Variants of a nanobody against dynein light chain

The target is dynein light chain from Plagiorchiida: MGEVSAIVEGCTMNDEMLEEAVAVSSEAMQQFTLNKDIAAYVKREFDKKYDKSWHCVVGRDYGSFVTHETEHFVDFRLEGLAFLLFKTV

The starting nanobody, numbered sequentially along its chain, is the first reference: EVQLVESGGGLVQPGRSLTLSCAASGFTSSNYPMGWYRQAPGKQRELVAAINSGGTEYADSVKGRFTISRDNAKNSIYLQMNSLRPEDTALYYCARLLELRGIPLARYWGQGTQVTVSS

Predicted starting complex, target first:
């Protein structure tokens, strides 16, 4: 896996939360093939760990612009998939 | 403040060599995994080489041709690129890494240095 890496495009999370976002996303990709199922898994795990309400978008090529809680946003790529993960009230 | 400044890029012919440099400031680079990434036009940024206390790792496409190294006295990271090919054309970035279960995570970046391999 030395060729695979997570590439952060935008992030307001602290390093520990960012590491968890990447870890949970990697776990989701190992369990599910459909992007909607990957996004659902990531969102649900973050709701459990960091309280509601999280939102996750997974895809290969999309634009996005969202409003989010301070320090609760990340946009990153992993294995060719873009992950948008953020929290709202 | 973490800062990374890449240099050494340029236009070279196929088969030639280049050495890229990355000057780190605001932290001691020997305390962190460091890596080189590249981004070709229209492509996603990809890991090329990484170095940590346990050794080095390389993308399959560059194994045997590229060598990552560090000079702790200069707080600097290098990428020696030999036998360059047109497909090595890209903007090359130095990054400070976090590592999670064997997955390098690049959060801190330099601005990049352009390498163009063309006849």

All structures and binding effects here are computed rather than measured.

What does A106Y/R107Y do in the nanobody's CDR3, where A106 pairs its backbone with target A6 and V8, and R107 touches target V8 and L18, hydrogen-bonds to the M13 backbone and forms a salt bridge with D15? Predicted affinity falls. The mutant cannot be placed reliably, so lost charge and crowding are only possible causes.

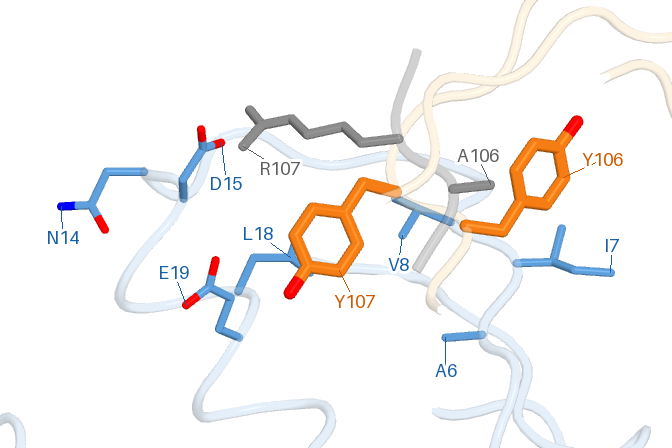
A106Y/R107Y is shown near target A6, V8 and D15, with old side chains gray, new ones orange and target residues blue. Each close-up shows one of several predicted models, with close polar atoms joined by dashes; the text counts only contacts that most of the models share.

Also in CDR3, L98 rests on D15 and E19 of a target helix, and L100 on its E19, V22 and A23. How does L98F/L100G fare? Predicted binding is essentially unchanged, and the reference stays. F98 keeps only E19, which G100 merely grazes. New contacts may compensate: binder R101 forms a salt bridge with target E20, and binder I103 reaches target V22.

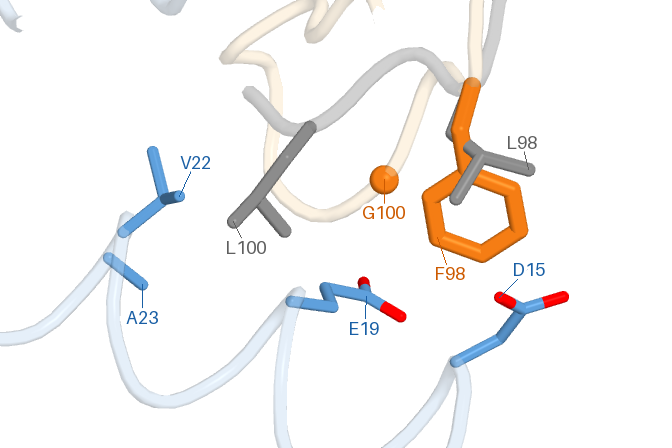
L98F/L100G is shown beside target D15, E19, V22 and A23.

What about L98R/Y108M, replacing the leucine on target D15 and E19 and a CDR3 tyrosine that skims D15? This mutant is predicted to bind worse. Arginine might seem suited to those acidic neighbors, but there is no dependable structure to explain the result.

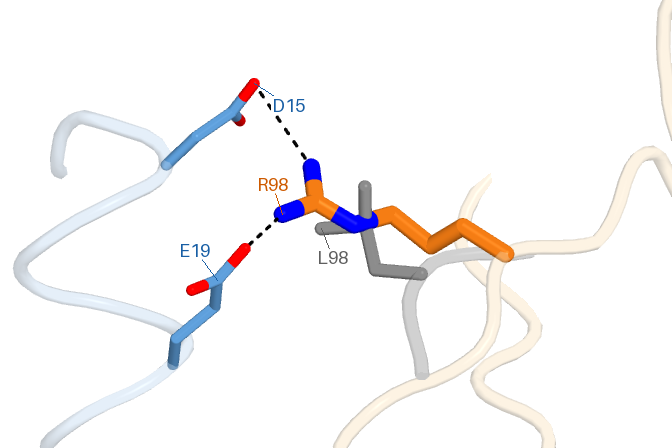
L98R appears with target D15 and E19.

In CDR3, P104 lies against target S5 and pairs its backbone with A6, while L105 contacts target A6, L18 and V22. What follows from P104T/L105F? Predicted affinity stays about level, and neither swap is kept. T104 adds hydrogen bonds to the backbone of target G2 and V4, and F105 meets target L18, E19 and V22. Losses elsewhere, including binder R45's contact with target I7, may offset the gains.

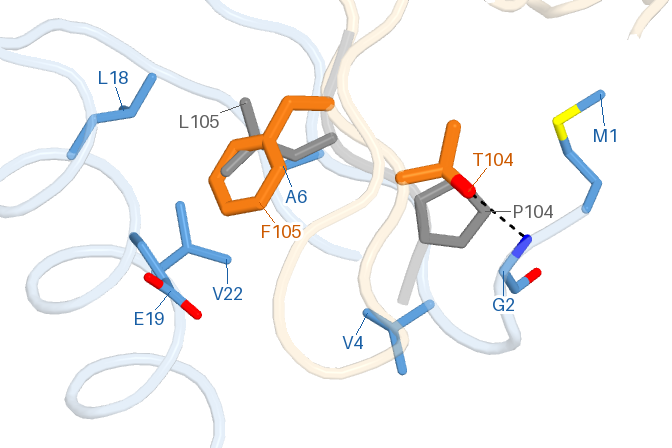
P104T/L105F is drawn among target G2, V4, A6, L18 and V22.

Suppose the same leucine swap comes as Y58K/L105F, where Y58 in CDR2 has no lasting contact with the target. What then? Predicted binding is reduced, and the modelled arrangement is uncertain. The effect of F105 may depend on its companion, or K58 may carry its own cost.

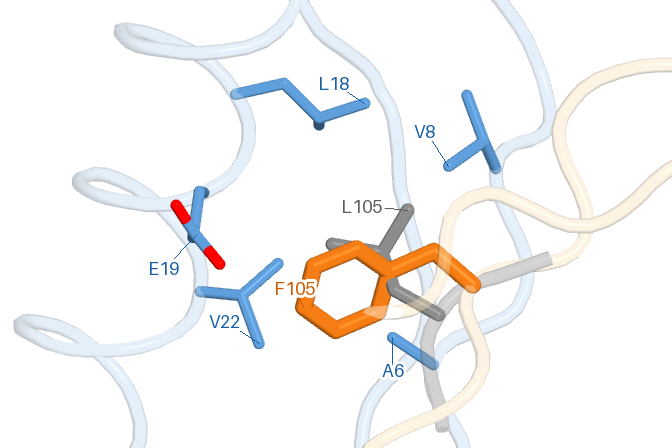
L105F is shown with target A6, V8, L18, E19 and V22.

How does Y58R/P104G compare, replacing that same tyrosine and the proline on target S5? It is predicted to bind about as well as the reference, which is retained. No trustworthy structure emerges, though the result suggests that the proline ring is dispensable.

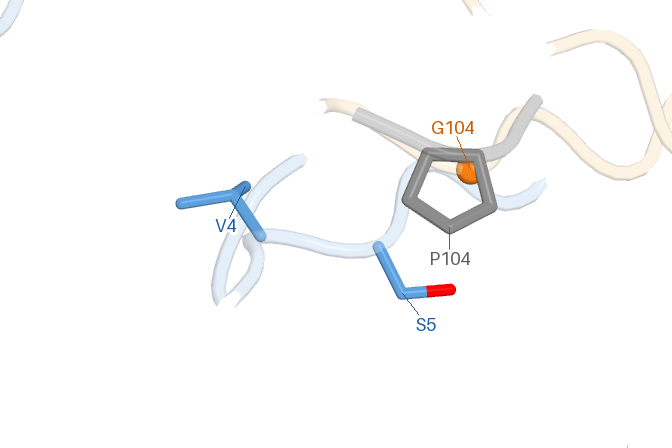
P104G appears beside target V4 and S5.

R101 in CDR3 hydrogen-bonds to the backbone of target A23, and binder R107 pairs with target D15. What is the effect of R101H/R107M? The mutant is expected to be a weaker binder. Its contacts are unresolved; methionine cannot form a salt bridge, but either swap could be responsible.

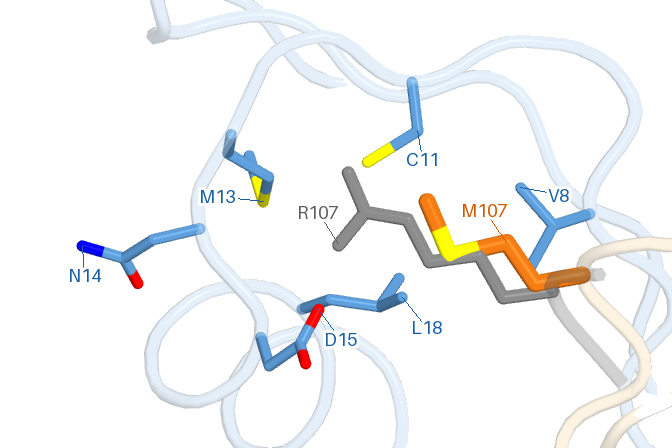
R107M is drawn with target V8, M13, D15 and L18.

What happens with P104N/L105R, which replaces the proline beside target S5 and A6 and the leucine among target A6, L18 and V22? It is predicted to bind more weakly. The new contacts cannot be established, but burying a charged arginine among those nonpolar side chains would probably be costly. A contribution from N104 cannot be excluded.

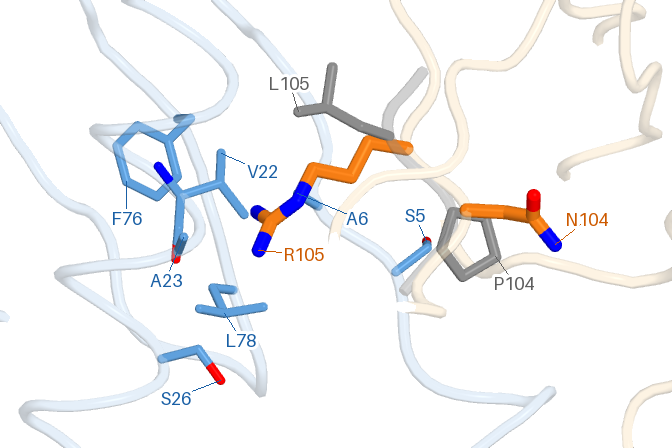
P104N/L105R is laid onto the reference's pose, near target S5, A6, V22 and L78.

What does R107F do alone, removing the arginine that touches target V8, M13, D15 and L18? Predicted affinity drops, this time because of position 107 itself. The placement is unreliable, but a reasonable inference is that an aromatic ring cannot make up for arginine's charge and hydrogen bonding.

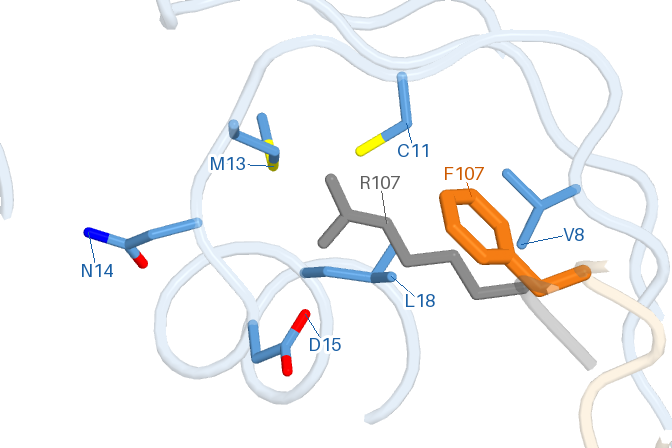
R107F is shown among target V8, C11, M13, D15 and L18.

How does L98I/L100I turn out, changing the shape of the two leucines that lie along target D15, E19, V22 and A23? Predicted binding is much the same, so the starting design remains the reference. I98 retains target E19 but loses D15, I100 keeps all of the leucine's partners, and binder R101 settles against target A23. These positions appear to tolerate some variation in nonpolar shape.

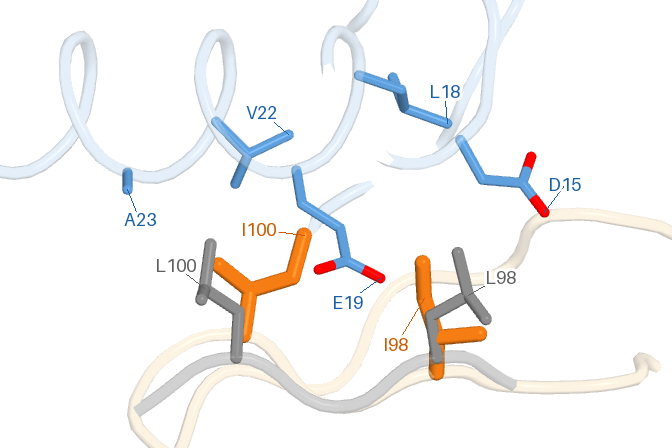
L98I/L100I appears alongside target D15, L18, E19, V22 and A23.

G102 in CDR3 only brushes target M1, while binder L105 sits against target A6, L18 and V22. What comes of G102Q/L105I? Predicted affinity rises sharply, and this mutant becomes the reference. I105 keeps the leucine's partners and adds target E19, whereas Q102 hardly reaches target G2. Nearby, binder I103 gains target V22 as binder L100 lets go of V22 and A23. Isoleucine branches close to the backbone and favors an extended chain, which may suit a loop that pairs with a target strand. The swaps came together, however, so neither can take the credit alone.

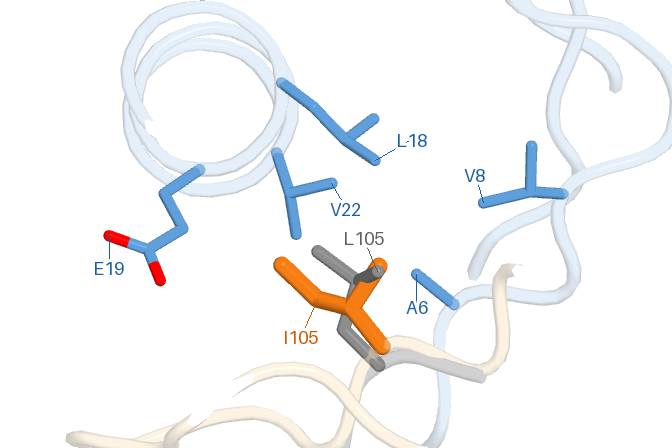
L105I is drawn with target A6, V8, L18, E19 and V22.

From this reference, what does E99A/Y108F do to two CDR3 residues at the fringe, E99 skimming target E19 and Y108 skimming target D15? The mutant is predicted to bind worse. A99 still grazes E19, F108 has no persistent partner, and binder L100 gains contact with target E19. These small shifts do not clearly explain the result, although the missing tyrosine hydroxyl near D15 could matter.

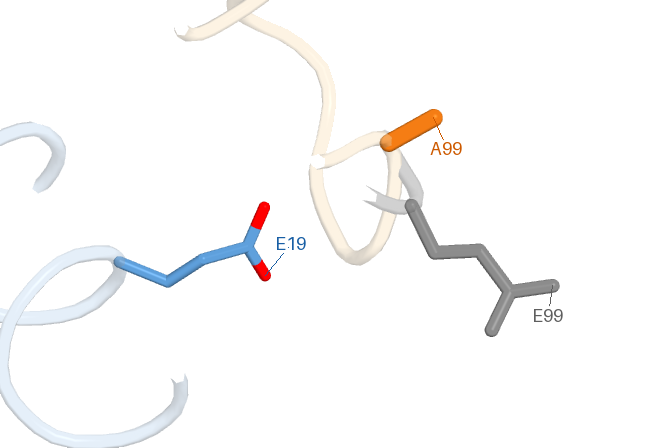
E99A is shown next to target E19.

What is the effect of P104I by itself, replacing the proline that leans on target S5 and pairs with the A6 backbone? Predicted binding is improved, and the swap joins G102Q/L105I in the reference. I104 makes backbone hydrogen bonds with both target V4 and A6. Binder L47 reaches target M1 and L100 regains target V22 and A23, while L98 loses target E19 and I103 loses target S5. Unlike proline, isoleucine has a backbone NH to donate, which plausibly extends the strand pairing. Threonine and glycine have one too, yet brought no net gain with other companion swaps and leucine at 105, so the side chain or its context probably matters as well.

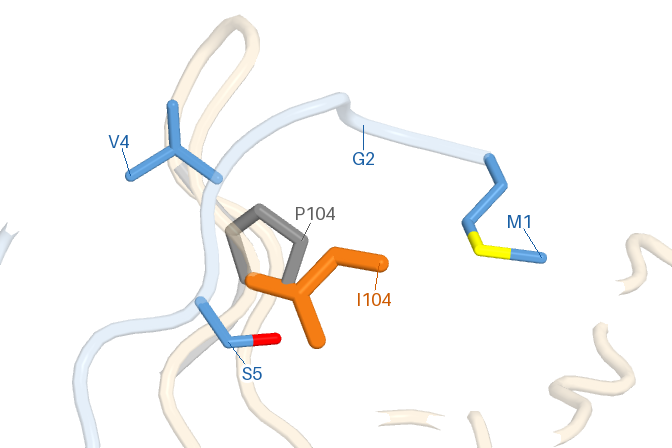
P104I appears near target M1, G2, V4 and S5.

Binder Y58 now lightly touches target M1, and Q102 just reaches target E3 and V4. How does Y58V/Q102Y fare? It is predicted to bind more tightly and becomes the reference. V58 makes no regular contact. Y102 pairs its backbone with target E3 and V4, rests against V4, and hydrogen-bonds to S26 and Q30 on the target helix. A ring tipped with a hydroxyl seems well suited to spanning strand and helix, though a contribution from V58 cannot be separated out.

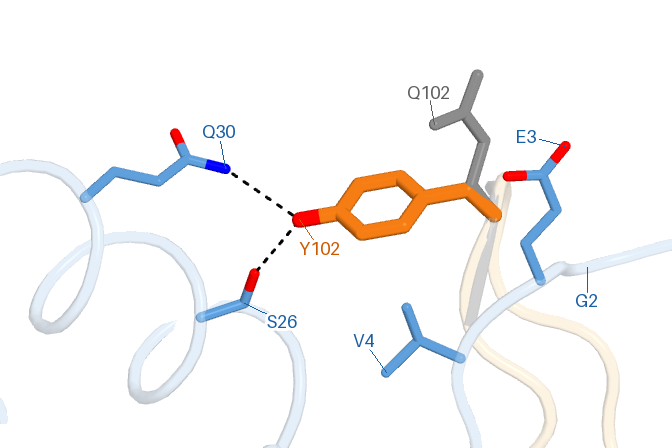
Q102Y is shown with target G2, E3, V4, S26 and Q30.

N52 in CDR2 lies against target M1, and binder I105 against target L18, E19 and V22. What follows from N52F/I105H? Predicted affinity falls steeply, and no reliable arrangement is found. A polar histidine ring probably fits the nonpolar patch poorly, in keeping with the mutant that carried arginine here, but F52 may also interfere.

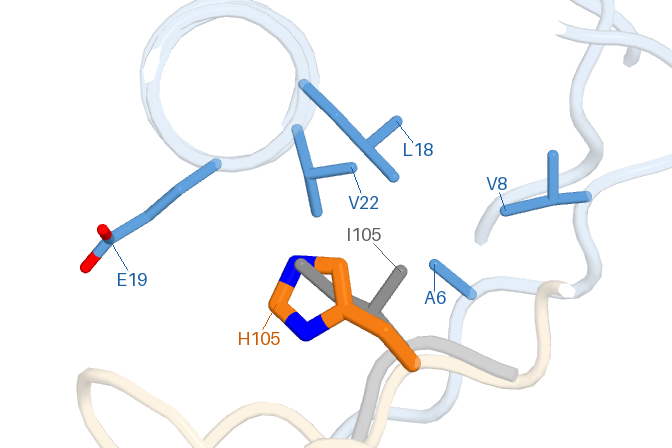
I105H is drawn among target A6, V8, L18, E19 and V22.

What about I51L/R107L, where I51 in CDR2 grazes target M1, and R107 contacts target V8, C11 and L18 while bonding to the M13 backbone and D15? This mutant is expected to be a far weaker binder. L51 has no consistent partner. L107 keeps the contacts with V8, C11 and L18 but loses both the hydrogen bond and the salt bridge. Binder Y108 also loses a hydrogen bond to target D15, and Y37 its packing against target S5, while binder E57 and I104 gain contacts with target E3 and S5, respectively. Together with R107F, this suggests that nonpolar contact alone is not enough at 107.

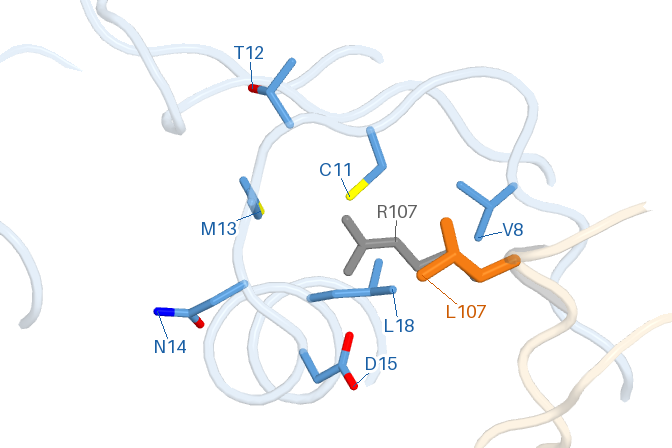
R107L appears with target V8, C11, M13, D15 and L18.

The best design overall carries Y58V/G102Y/P104I/L105I and is predicted to bind far better than the start: EVQLVESGGGLVQPGRSLTLSCAASGFTSSNYPMGWYRQAPGKQRELVAAINSGGTEVADSVKGRFTISRDNAKNSIYLQMNSLRPEDTALYYCARLLELRYIIIARYWGQGTQVTVSS

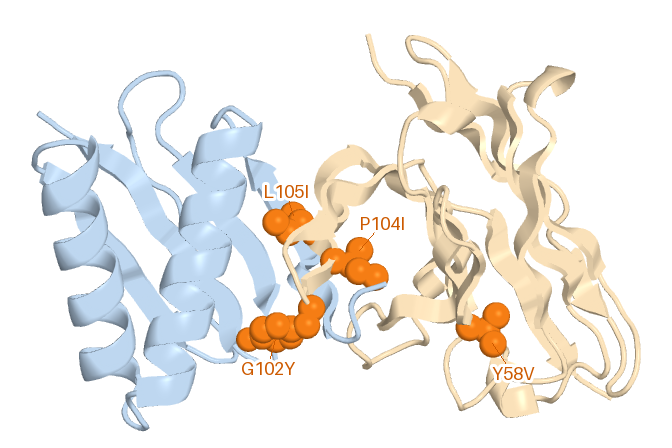
The whole final complex is shown with the target pale blue, the binder pale orange and the side chains that differ from the start as orange spheres.

The predictions favor a CDR3 that runs along the target's strand, with binder positions 102, 104 and 106 pairing their backbones with target E3, V4, A6 and V8. They favor tyrosine at 102 to reach target S26 and Q30, isoleucine over proline at 104, and isoleucine at 105 against target L18 and V22, with a small alanine retained at 106. Arginine at 107 supplies the bonds to target M13 and D15, and binder Y108 adds another to D15. Around this core, nonpolar residues at binder 98, 100 and 103 cover the target helix, framework Y37 and W109 rest on target I7, and CDR2 meets target M1. The predictions argue most clearly against replacing R107. On the less direct evidence of paired swaps, they also discourage polar or charged side chains at 105, a bulky ring at 106, arginine at 98 and loss of the tyrosine at 108.